Engineer: The target is the PqqD family protein from Erythrobacteraceae, and the binder is a 93-residue minibinder.

Target sequence: MAMIRKAASDIIETDVDDETIIVSLESGEMFSLSGTARAIWEKLEAGMDESDLVDALTDEFEVEEEVLRADLAKFLADSREAGLIES

Starting binder, the first reference: SRRIERIRRIVERFARIVEARVEDRREELSPEDRALLEAIEAGSIIAERGGRPSRRLGEASREESEGEALERLLRIYRALRGELERAELERAQ

Modelled complex:
């Protein structure tokens, strides 16, 4: 399983209220994460593989695993495309 | 450094956005900067080009009054300035 890690040297992140704001230093694009997206992002701090991430999120949220896996896959693909996580 | 320069450019961009919002002169902003300001005011920030909103995975952001939108803008700006200050202090060591 591949480890998923934040692209820490290429982004700024900060918490504002109940959101996490991420800015790409390369593109200048900004992202606001709340709810489940924010929870996913916070679990990436030390690096994590996808299976462990699914397990942690299903423990935290009352959502069917199949729905969560689809949402997580989409979030990770979008985050990689935006340069927020390491390839 | 290159990282500090990039952070500074983002902070300066936000300073102009904040100024335009405070002086009610948003028509002077570029289309991109106006769109960013409006996204912040609506409680959502999305990629300017080709990205997808990421907030859809869970709970929706709550929309707030115009005064609360300005406060959110200012909190974001102050957070970005804080990141610049931290980066500058780290270099000074």
């Amino acid at each position: 399983m591949a480890m998923i890690r934040k692209a820490a040297s290429d982004i700024i992140e900060t918490d504002v209220d109940d959101e996490t704001i991420i800015v790409s230093l390369e593109s200048g694009e900004m992202f606001s994460l709340s709810g489940t997206a924010r929870a996913i992002w916070e679990k990436l701090e030390a690096g994590m593989d996808e299976s462990d991430l699914v397990d942690a999120l299903t423990d935290e949220f009352e959502v069917e695993e199949e729905v969560l896996r689809a949402d997580l896959a989409k979030f990770l693909a979008d985050s990689r495309e935006a340069g927020l996580i390491e390839s | 450094s290159r990282r500090i320069e990039r952070i500074r450019r983002i902070v300066e961009r936000f300073a102009r956005i904040v100024e335009a919002r405070v002086e009610d002169r948003r028509e002077e902003l570029s289309p991109e900067d106006r769109a960013l300001l409006e996204a912040i005011e609506a409680g959502s920030i999305i990629a300017e080009r080709g990205g997808r909103p990421s907030r859809r995975l869970g709970e929706a952001s709550r929309e707030e009054s115009e005064g609360e939108a300005l406060e959110r803008l200012l909190r974001i700006y102050r957070a970005l300035r804080g990141e610049l200050e931290r980066a500058e202090l780290e270099r000074a060591q």

Analyst: Every structure and every binding effect discussed here is computed from models, not measured at the bench.

Engineer: The first design carries R52Q and R55S in a loop and E83R on helix 3. How does it fare?

Analyst: R52Q, R55S and E83R together are predicted to bind far more weakly, so the reference stays. In the reference, binder Arg52 only brushes target Lys74, Arg55 grazes Ser32, and Glu83 rests against Ile12. The model finds no reliable placement for the variant, so there are no new contacts to compare. Losing an arginine near a lysine should not obviously hurt, and the contacts leave the size of the drop unexplained.

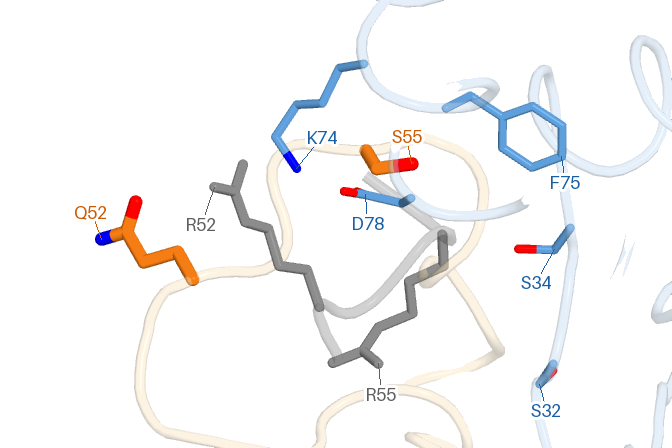
Close-up of R52Q and R55S near target residues Ser32, Lys74 and Asp78, with the variant laid onto the earlier design's pose; old side chains are gray, new ones orange and the target's residues blue. Each close-up shows one of several predicted models, with close polar atoms joined by dashes; the description keeps to bonds found in a majority of the models.

Engineer: Next, R3G and F14I on helix 1, with L57I in the loop.

Analyst: R3G, F14I and L57I come out behind in the prediction, and the reference is kept. Binder Arg3 hydrogen-bonds to the backbone of target Ser9 and lies against Leu25; Phe14 covers Met30, and Leu57 meets Phe75. The variant's pose is too uncertain to read. One likely contributor is Gly3, which has no side chain to replace arginine's contacts, though the three substitutions can't be separated.

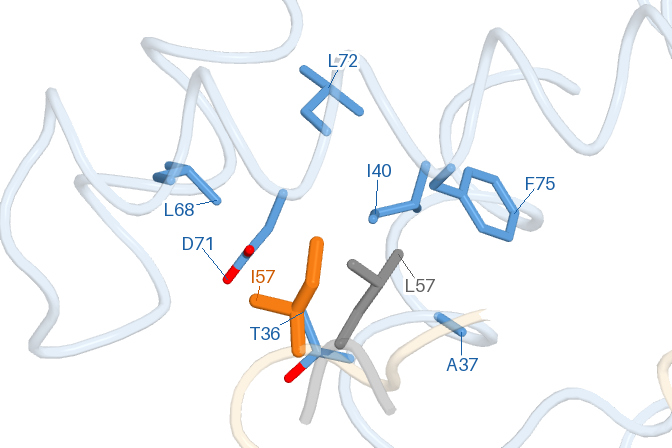
Close-up of L57I, with target residues Thr36, Asp71 and Phe75 among those drawn.

Engineer: What about R6L and I10V on helix 1, I45E in the loop and E83I on helix 3?

Analyst: R6L, I10V, I45E and E83I are jointly expected to reduce affinity by a large margin, so nothing carries forward. Before the change, Arg6 and Ile10 both contact target Leu25, Ile10 also reaches Val23, and Glu83 touches Ile12. Ile45 sits among Ile21, Met30, Phe31 and Ser32. The model gives no trustworthy pose afterwards. I45E probably contributes, since it brings a negative charge to a mostly nonpolar patch.

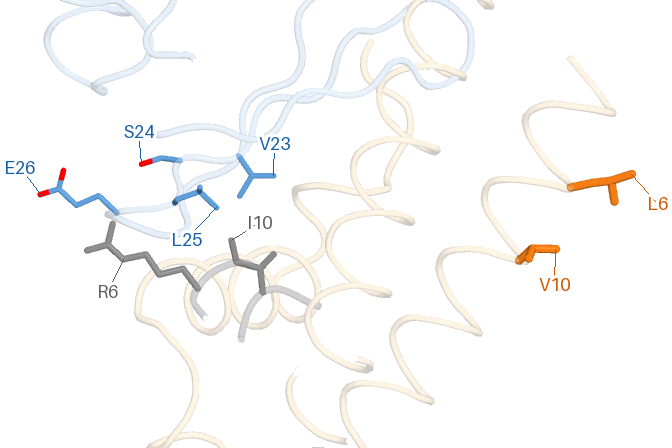
Close-up of I10V and R6L near target residues Val23, Leu25 and Glu26, with the variant laid onto the earlier design's pose.

Engineer: Now two loop substitutions, A47L and R56L.

Analyst: A47L with R56L scores level with the reference, which remains in place. Ala47 touches target Phe31, but Leu47 holds no lasting contact. Arg56 starts with none, whereas Leu56 lies against Thr36, Asp71 and Phe75 and pairs backbone to backbone with Ala37. The binder also shifts, and Ile45 loses Ile21. The new contacts plausibly offset the lost ones.

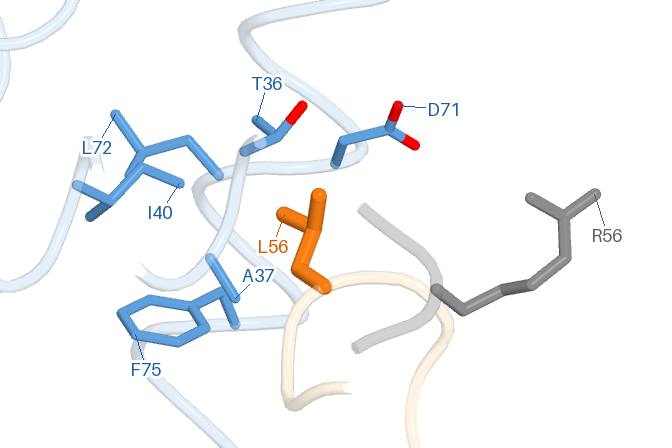
Close-up of R56L, with target residues Ala37, Asp71 and Phe75 among those drawn.

Engineer: Helix 3 next: R75G and L80Y.

Analyst: R75G plus L80Y brings a large predicted loss, and the reference holds. Arg75 forms a salt bridge with target Asp17, and Leu80 packs against Ile12. No dependable pose emerges for the variant. Glycine cannot supply the positive charge that Asp17 was paired with, which may explain part of the fall; the share due to L80Y is unknown.

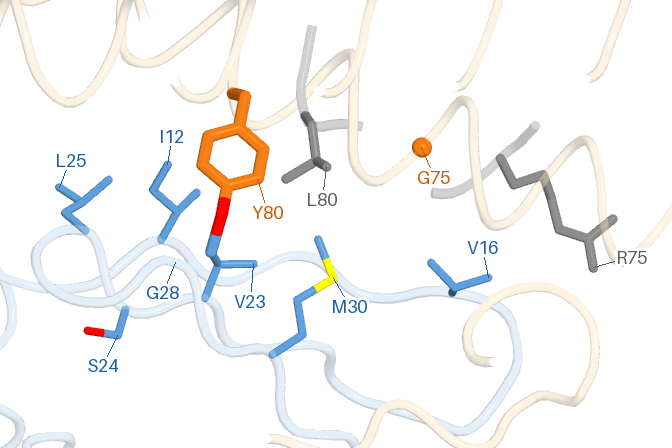
Close-up of L80Y and R75G, with target residues Ile12, Val16 and Leu25 among those drawn.

Engineer: And tyrosine at two positions, R6Y on helix 1 and R75Y on helix 3?

Analyst: R6Y and R75Y fall far behind in the prediction, so the reference is unchanged. Arg6 lies along target Leu25, while Arg75 again provides the salt bridge to Asp17. The modelled complex is too unsure to show what either tyrosine does. Tyrosine is neutral at ordinary pH, so the pairing with Asp17 is probably lost here too.

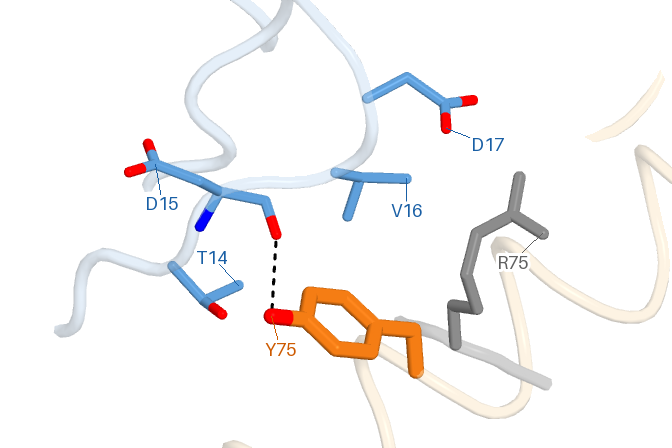
Close-up of R75Y near target residues Asp15, Val16 and Asp17.

Engineer: The same helix 3 position again, as R75Q, combined with R55Q in the loop.

Analyst: R55Q and R75Q make no real difference to the score, and the reference stays. Gln75 gives up the salt bridge with target Asp17 but lies against Val16. Gln55 loses Arg55's light touch on Ser32. In a shifted pose, Arg72 gains a hydrogen bond to Ser32, while Arg13 loses its bond to the backbone of Gly28 and Ile45 loses Ile21. The Asp17 salt bridge looks helpful rather than indispensable.

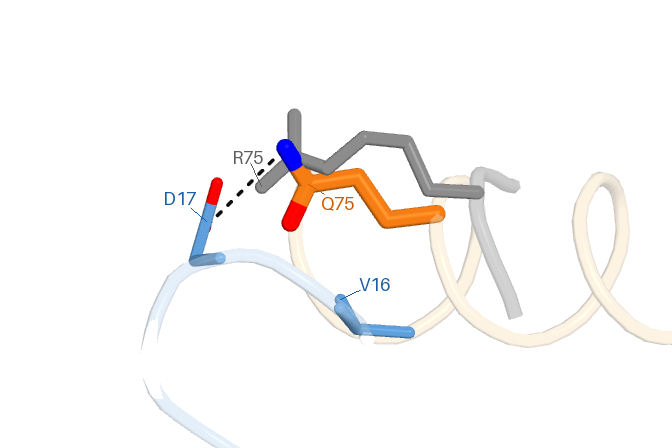
Close-up of R75Q near target residues Val16 and Asp17.

Engineer: Back in the loop, A47S and L57M.

Analyst: A47S with L57M is predicted to bind about as tightly as the reference, which is retained. Ala47 loses its contact with target Phe31 and Leu57 its contact with Phe75; neither replacement settles on the target. Ile45 also gives up Ile21 as the pose moves. With so much lost and the score steady, these contacts seem to carry little weight, at least in this pairing.

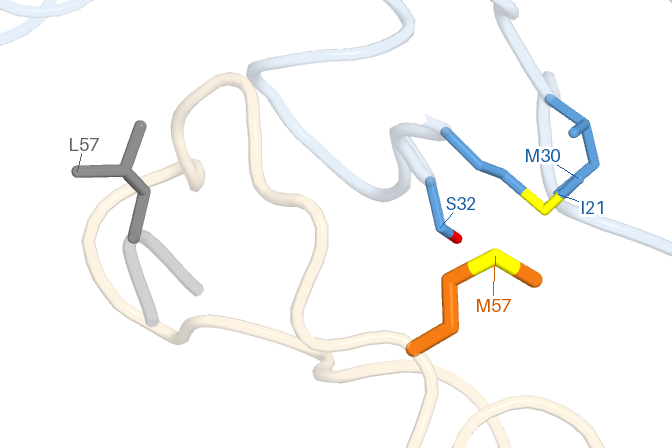
Close-up of L57M near target residues Ile21, Met30 and Ser32, with the old binder laid onto the new pose.

Engineer: Two more loop substitutions: I46K and E64L.

Analyst: I46K and E64L together are superior by the score, and this design becomes the reference. The contacts say little about why. Ile46 grazes target Met30 and Lys46 grazes Ser32, while residue 64 touches nothing before or after. The pose shifts and Ile45 loses Ile21. The gain belongs to the pair, without a clear cause.

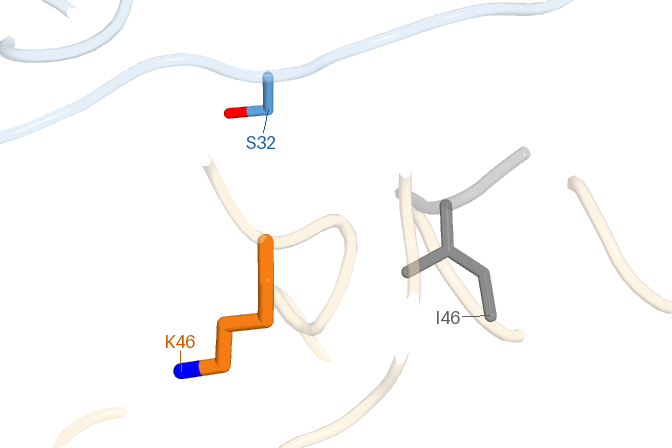
Close-up of I46K near target residue Ser32, with the old binder laid onto the new pose.

Engineer: On that new reference, try R3L and I7Y on helix 1 with I45S in the loop.

Analyst: R3L, I7Y and I45S are expected to reduce affinity, so the reference stands. Leu3 merely skims target Ser9 and Leu25, where Arg3 had hydrogen-bonded to Ser9's backbone. Tyr7 keeps Ile12 but drops Leu25. Ser45 loses Met30, though it stays on Ser32 and bonds to its backbone. Leu57 gains Thr36 and Asp71, and Glu59 gains Ser34, evidently without making up the deficit. Leucine's inability to hydrogen-bond through its side chain is a plausible factor.

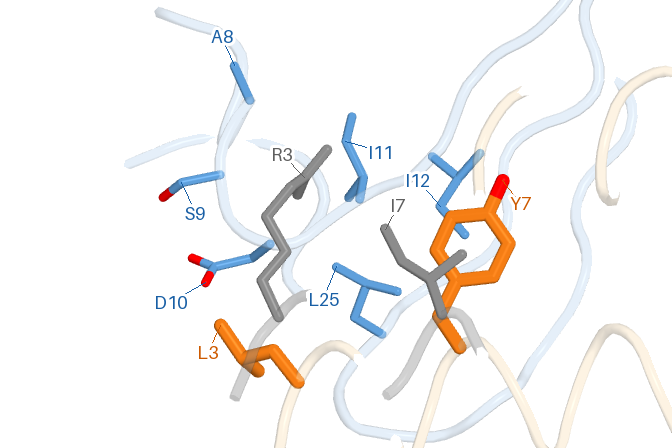
Close-up of R3L and I7Y, with target residues Ser9, Ile12 and Leu25 among those drawn.

Engineer: R3L again, this time with R6E on helix 1 and R49K and G50A in the loop?

Analyst: R3L, R6E, R49K and G50A are predicted to bind more weakly as a set, and the reference is kept. Leu3 again loses the bond to target Ser9's backbone, and both it and Glu6 only skim Leu25. Lys49 moves from grazing Asp78 to lying against Glu29, and Ala50 touches nothing. Ile76 gains Ile21, but Ile7 loses Leu25. The thinner cover over Leu25 may be part of the problem.

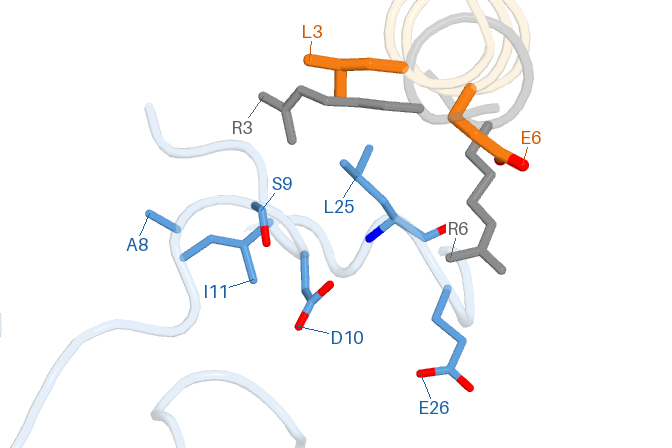
Close-up of R3L and R6E, with target residues Ser9, Leu25 and Glu26 among those drawn.

Engineer: Next come R6M and F14L on helix 1, then R72K and I76F on helix 3.

Analyst: R6M, F14L, R72K and I76F give a large predicted loss, leaving the reference in place. In it, Arg6 covers target Leu25, Phe14 covers Met30, Arg72 forms a salt bridge with Glu19, and Ile76 brushes Met30. The variant has no pose worth interpreting. Lysine keeps the positive charge at position 72, so charge alone doesn't account for the result.

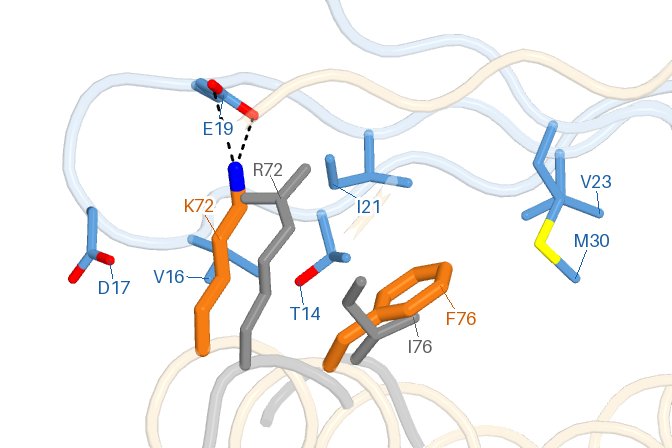
Close-up of I76F and R72K, with target residues Val16, Glu19 and Met30 among those drawn.

Engineer: What does R72E do on helix 3, alongside E23D on helix 1?

Analyst: E23D and R72E together are far inferior by the score, and the reference does not change. Glu23 has no steady target contact, but Arg72 holds the salt bridge with target Glu19. The model can't place the variant with confidence. Glu72 would set a negative charge near another one, so repulsion is a reasonable suspect.

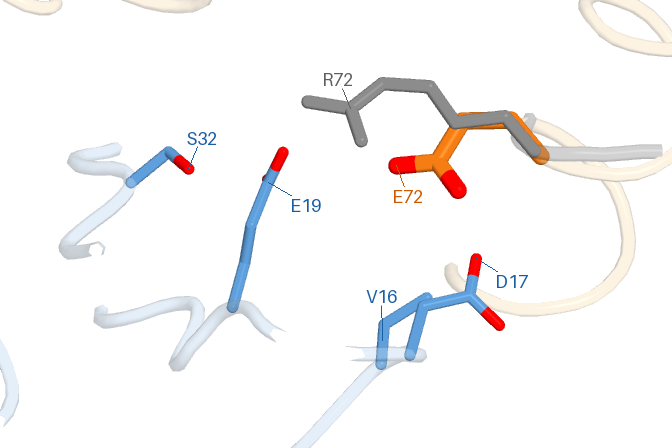
Close-up of R72E near target residues Val16, Asp17 and Glu19, with the variant laid onto the earlier design's pose.

Engineer: Now E48Y and G50N in the loop, plus R72Y and R75K on helix 3.

Analyst: E48Y, G50N, R72Y and R75K come out ahead in the prediction and form the new reference. Glu48 only grazed the target; Tyr48 lies against Leu33, Phe75 and Asp78, and its backbone pairs with Ser32 and Ser34. Asn50 hydrogen-bonds to Thr36 and its backbone. Tyr72 trades the salt bridge with Glu19 for a hydrogen bond, while Lys75 keeps the one with Asp17. Arg6 gains Asp10 and Glu26, and Lys46 pairs with Ser32's backbone. The broader set of contacts fits the gain, but no single substitution can claim it.

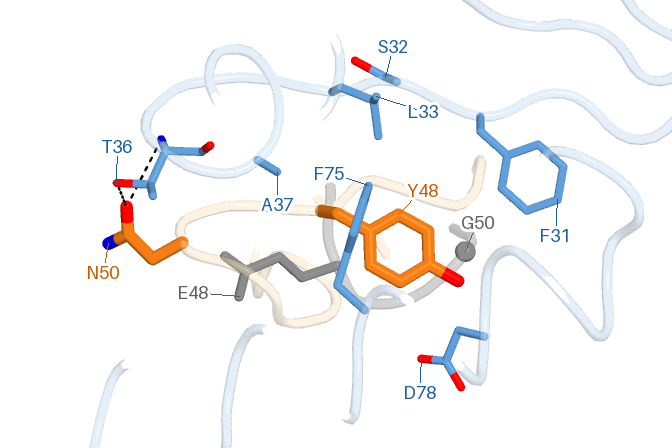
Close-up of E48Y and G50N, with target residues Leu33, Thr36 and Phe75 among those drawn.

Engineer: From there, I45V and R56Y in the loop with L80R on helix 3?

Analyst: I45V, R56Y and L80R are expected to reduce affinity sharply, so the reference remains. Ile45 covers target Met30, Arg56 forms a salt bridge with Glu19, and Leu80 sits on Ile12. The variant's pose can't be trusted. Arg80 would put a charge against nonpolar Ile12, a likely but unproven contributor.

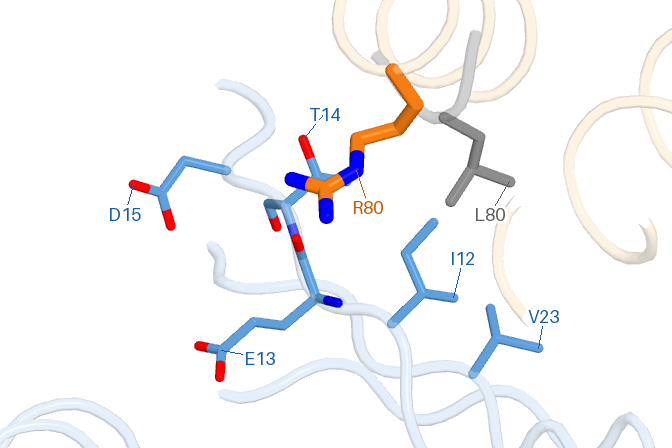
Close-up of L80R near target residues Ile12, Thr14 and Val23, with the variant laid onto the earlier design's pose.

Engineer: K46N in the loop and K75H on helix 3.

Analyst: K46N with K75H is inferior by the score, and the reference is retained. Asn46 stays on target Phe31 and hydrogen-bonds with Met30 and Ser32, but loses Lys46's salt bridge with Glu29. His75 keeps Val16 and loses Asp17. Elsewhere, Arg3 loses its bond to Ala8's backbone, Arg56 its salt bridge with Glu19, and Glu83 its bond to Thr14. Histidine is mostly uncharged at neutral pH, so both substitutions probably weaken charge pairing.

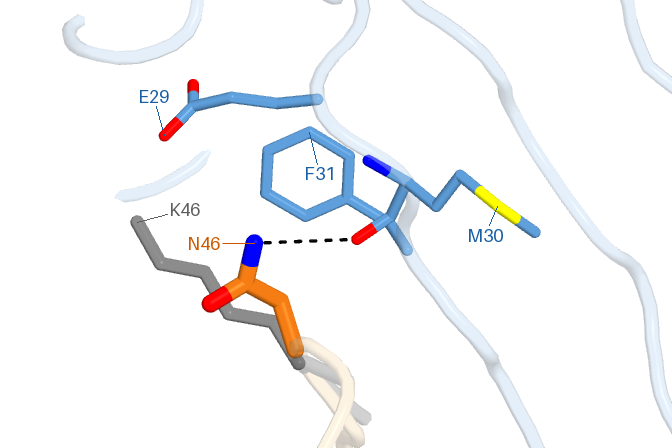
Close-up of K46N near target residues Glu29, Met30 and Phe31.

Engineer: Position 46 again, as K46E, with R49A in the loop and R86T on helix 3.

Analyst: K46E, R49A and R86T leave the predicted affinity roughly where it was, so the reference stays. Glu46 still touches target Phe31 and pairs with Ser32's backbone. It cannot attract Glu29, but Arg55 now forms that salt bridge and reaches Phe31, which may compensate. Ala49 and Thr86 give up only light contacts. Arg6 loses Glu26, and Asn50 loses its bonds at Thr36.

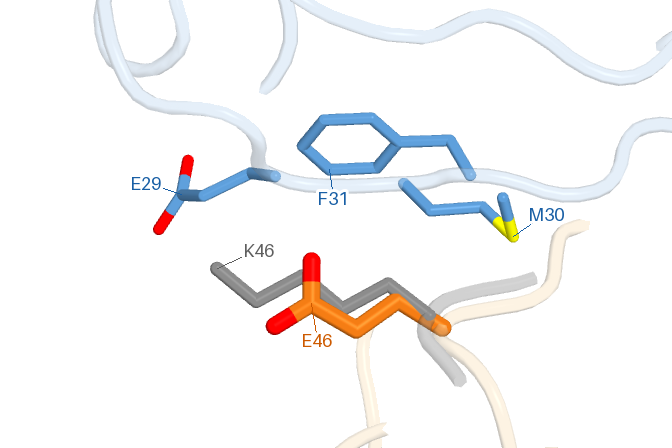
Close-up of K46E near target residues Glu29, Met30 and Phe31.

Engineer: Then R6L and F14H on helix 1, with R56L in the loop.

Analyst: R6L, F14H and R56L are jointly predicted to bind more tightly, and this design takes over as the reference. Leu6 stays on target Leu25 but gives up salt bridges with Asp10 and Glu26. His14 still covers Met30. Leu56 skims Ala37 in place of Arg56's salt bridge with Glu19. Ile10 gains Leu25, Ile7 loses it, and Asn50 loses Thr36's backbone. On paper more is lost than gained, so the contacts don't explain the improvement.

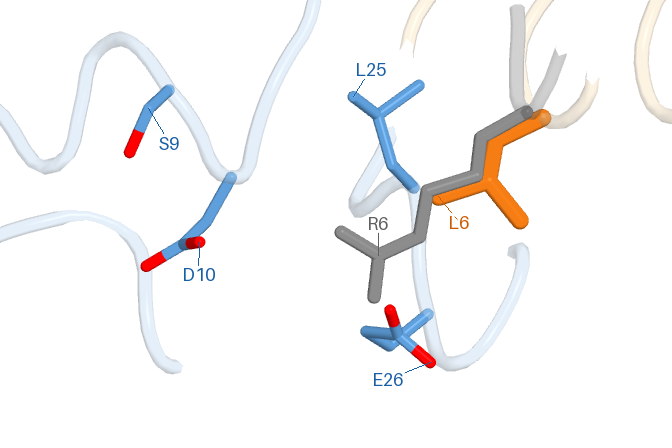
Close-up of R6L near target residues Asp10, Leu25 and Glu26.

Engineer: And N50G with S61R, both in loops?

Analyst: N50G and S61R produce no meaningful predicted change, so the reference is kept. Asn50 by now only skims target Ser34, Gly35 and Thr36; Gly50 still skims Ser34 and Thr36. Residue 61 has no steady contact in either form. With so little contact at stake, a flat result is unsurprising.

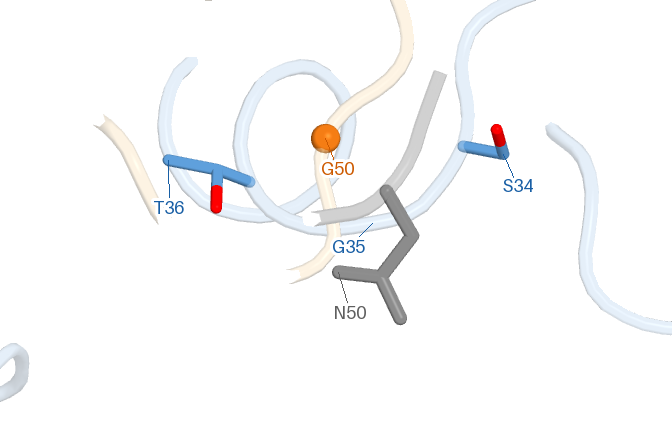
Close-up of N50G near target residues Ser34, Gly35 and Thr36.

Engineer: Which design stands as the overall best?

Analyst: The one with R6L, F14H and R56L, built on the two earlier gains. It is predicted to bind far more tightly than the starting binder.

Final binder sequence: SRRIELIRRIVERHARIVEARVEDRREELSPEDRALLEAIEAGSIKAYRNGRPSRLLGEASRELSEGEALEYLLKIYRALRGELERAELERAQ

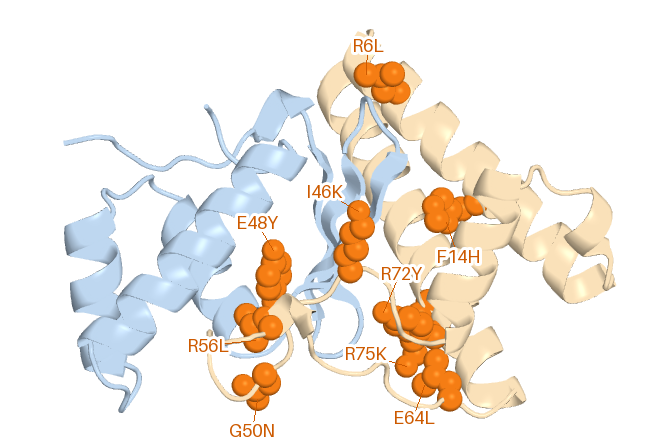
The whole final complex, with the target in pale blue, the binder in pale orange and the side chains that differ from the start as orange spheres.

Engineer: So what does this target want from a binder?

Analyst: The predictions favor three linked surfaces, though substitutions always came in groups, so each lesson is tentative. On helix 1, keep Arg3 for the backbone around target Ser9; every set that replaced it lost. Nonpolar side chains at 6, 7 and 10 suit Ile12, Val23 and Leu25. Leu6 appears in both a losing and a winning set, so its value depends on its company. At 14, Phe or His covers Met30, while sets with Ile or Leu fell behind.

In the loop, keep Ile45 near Met30; sets with Glu, Ser or Val all lost. Tyr48 offers an aromatic face to Leu33 and Phe75. Position 46 works as Lys or Glu, with its backbone paired to Ser32. Position 50 appears forgiving, since Gly scores level with Asn.

On helix 3, a positive charge at 75 suits Asp17, with Lys in the best design, although Gln once held level. Tyr72 can hydrogen-bond to Glu19, and Leu80 is best left alone. Avoid a negative charge at 72, facing Glu19, and be wary of charged residues against the nonpolar patches around Ile12 and Met30.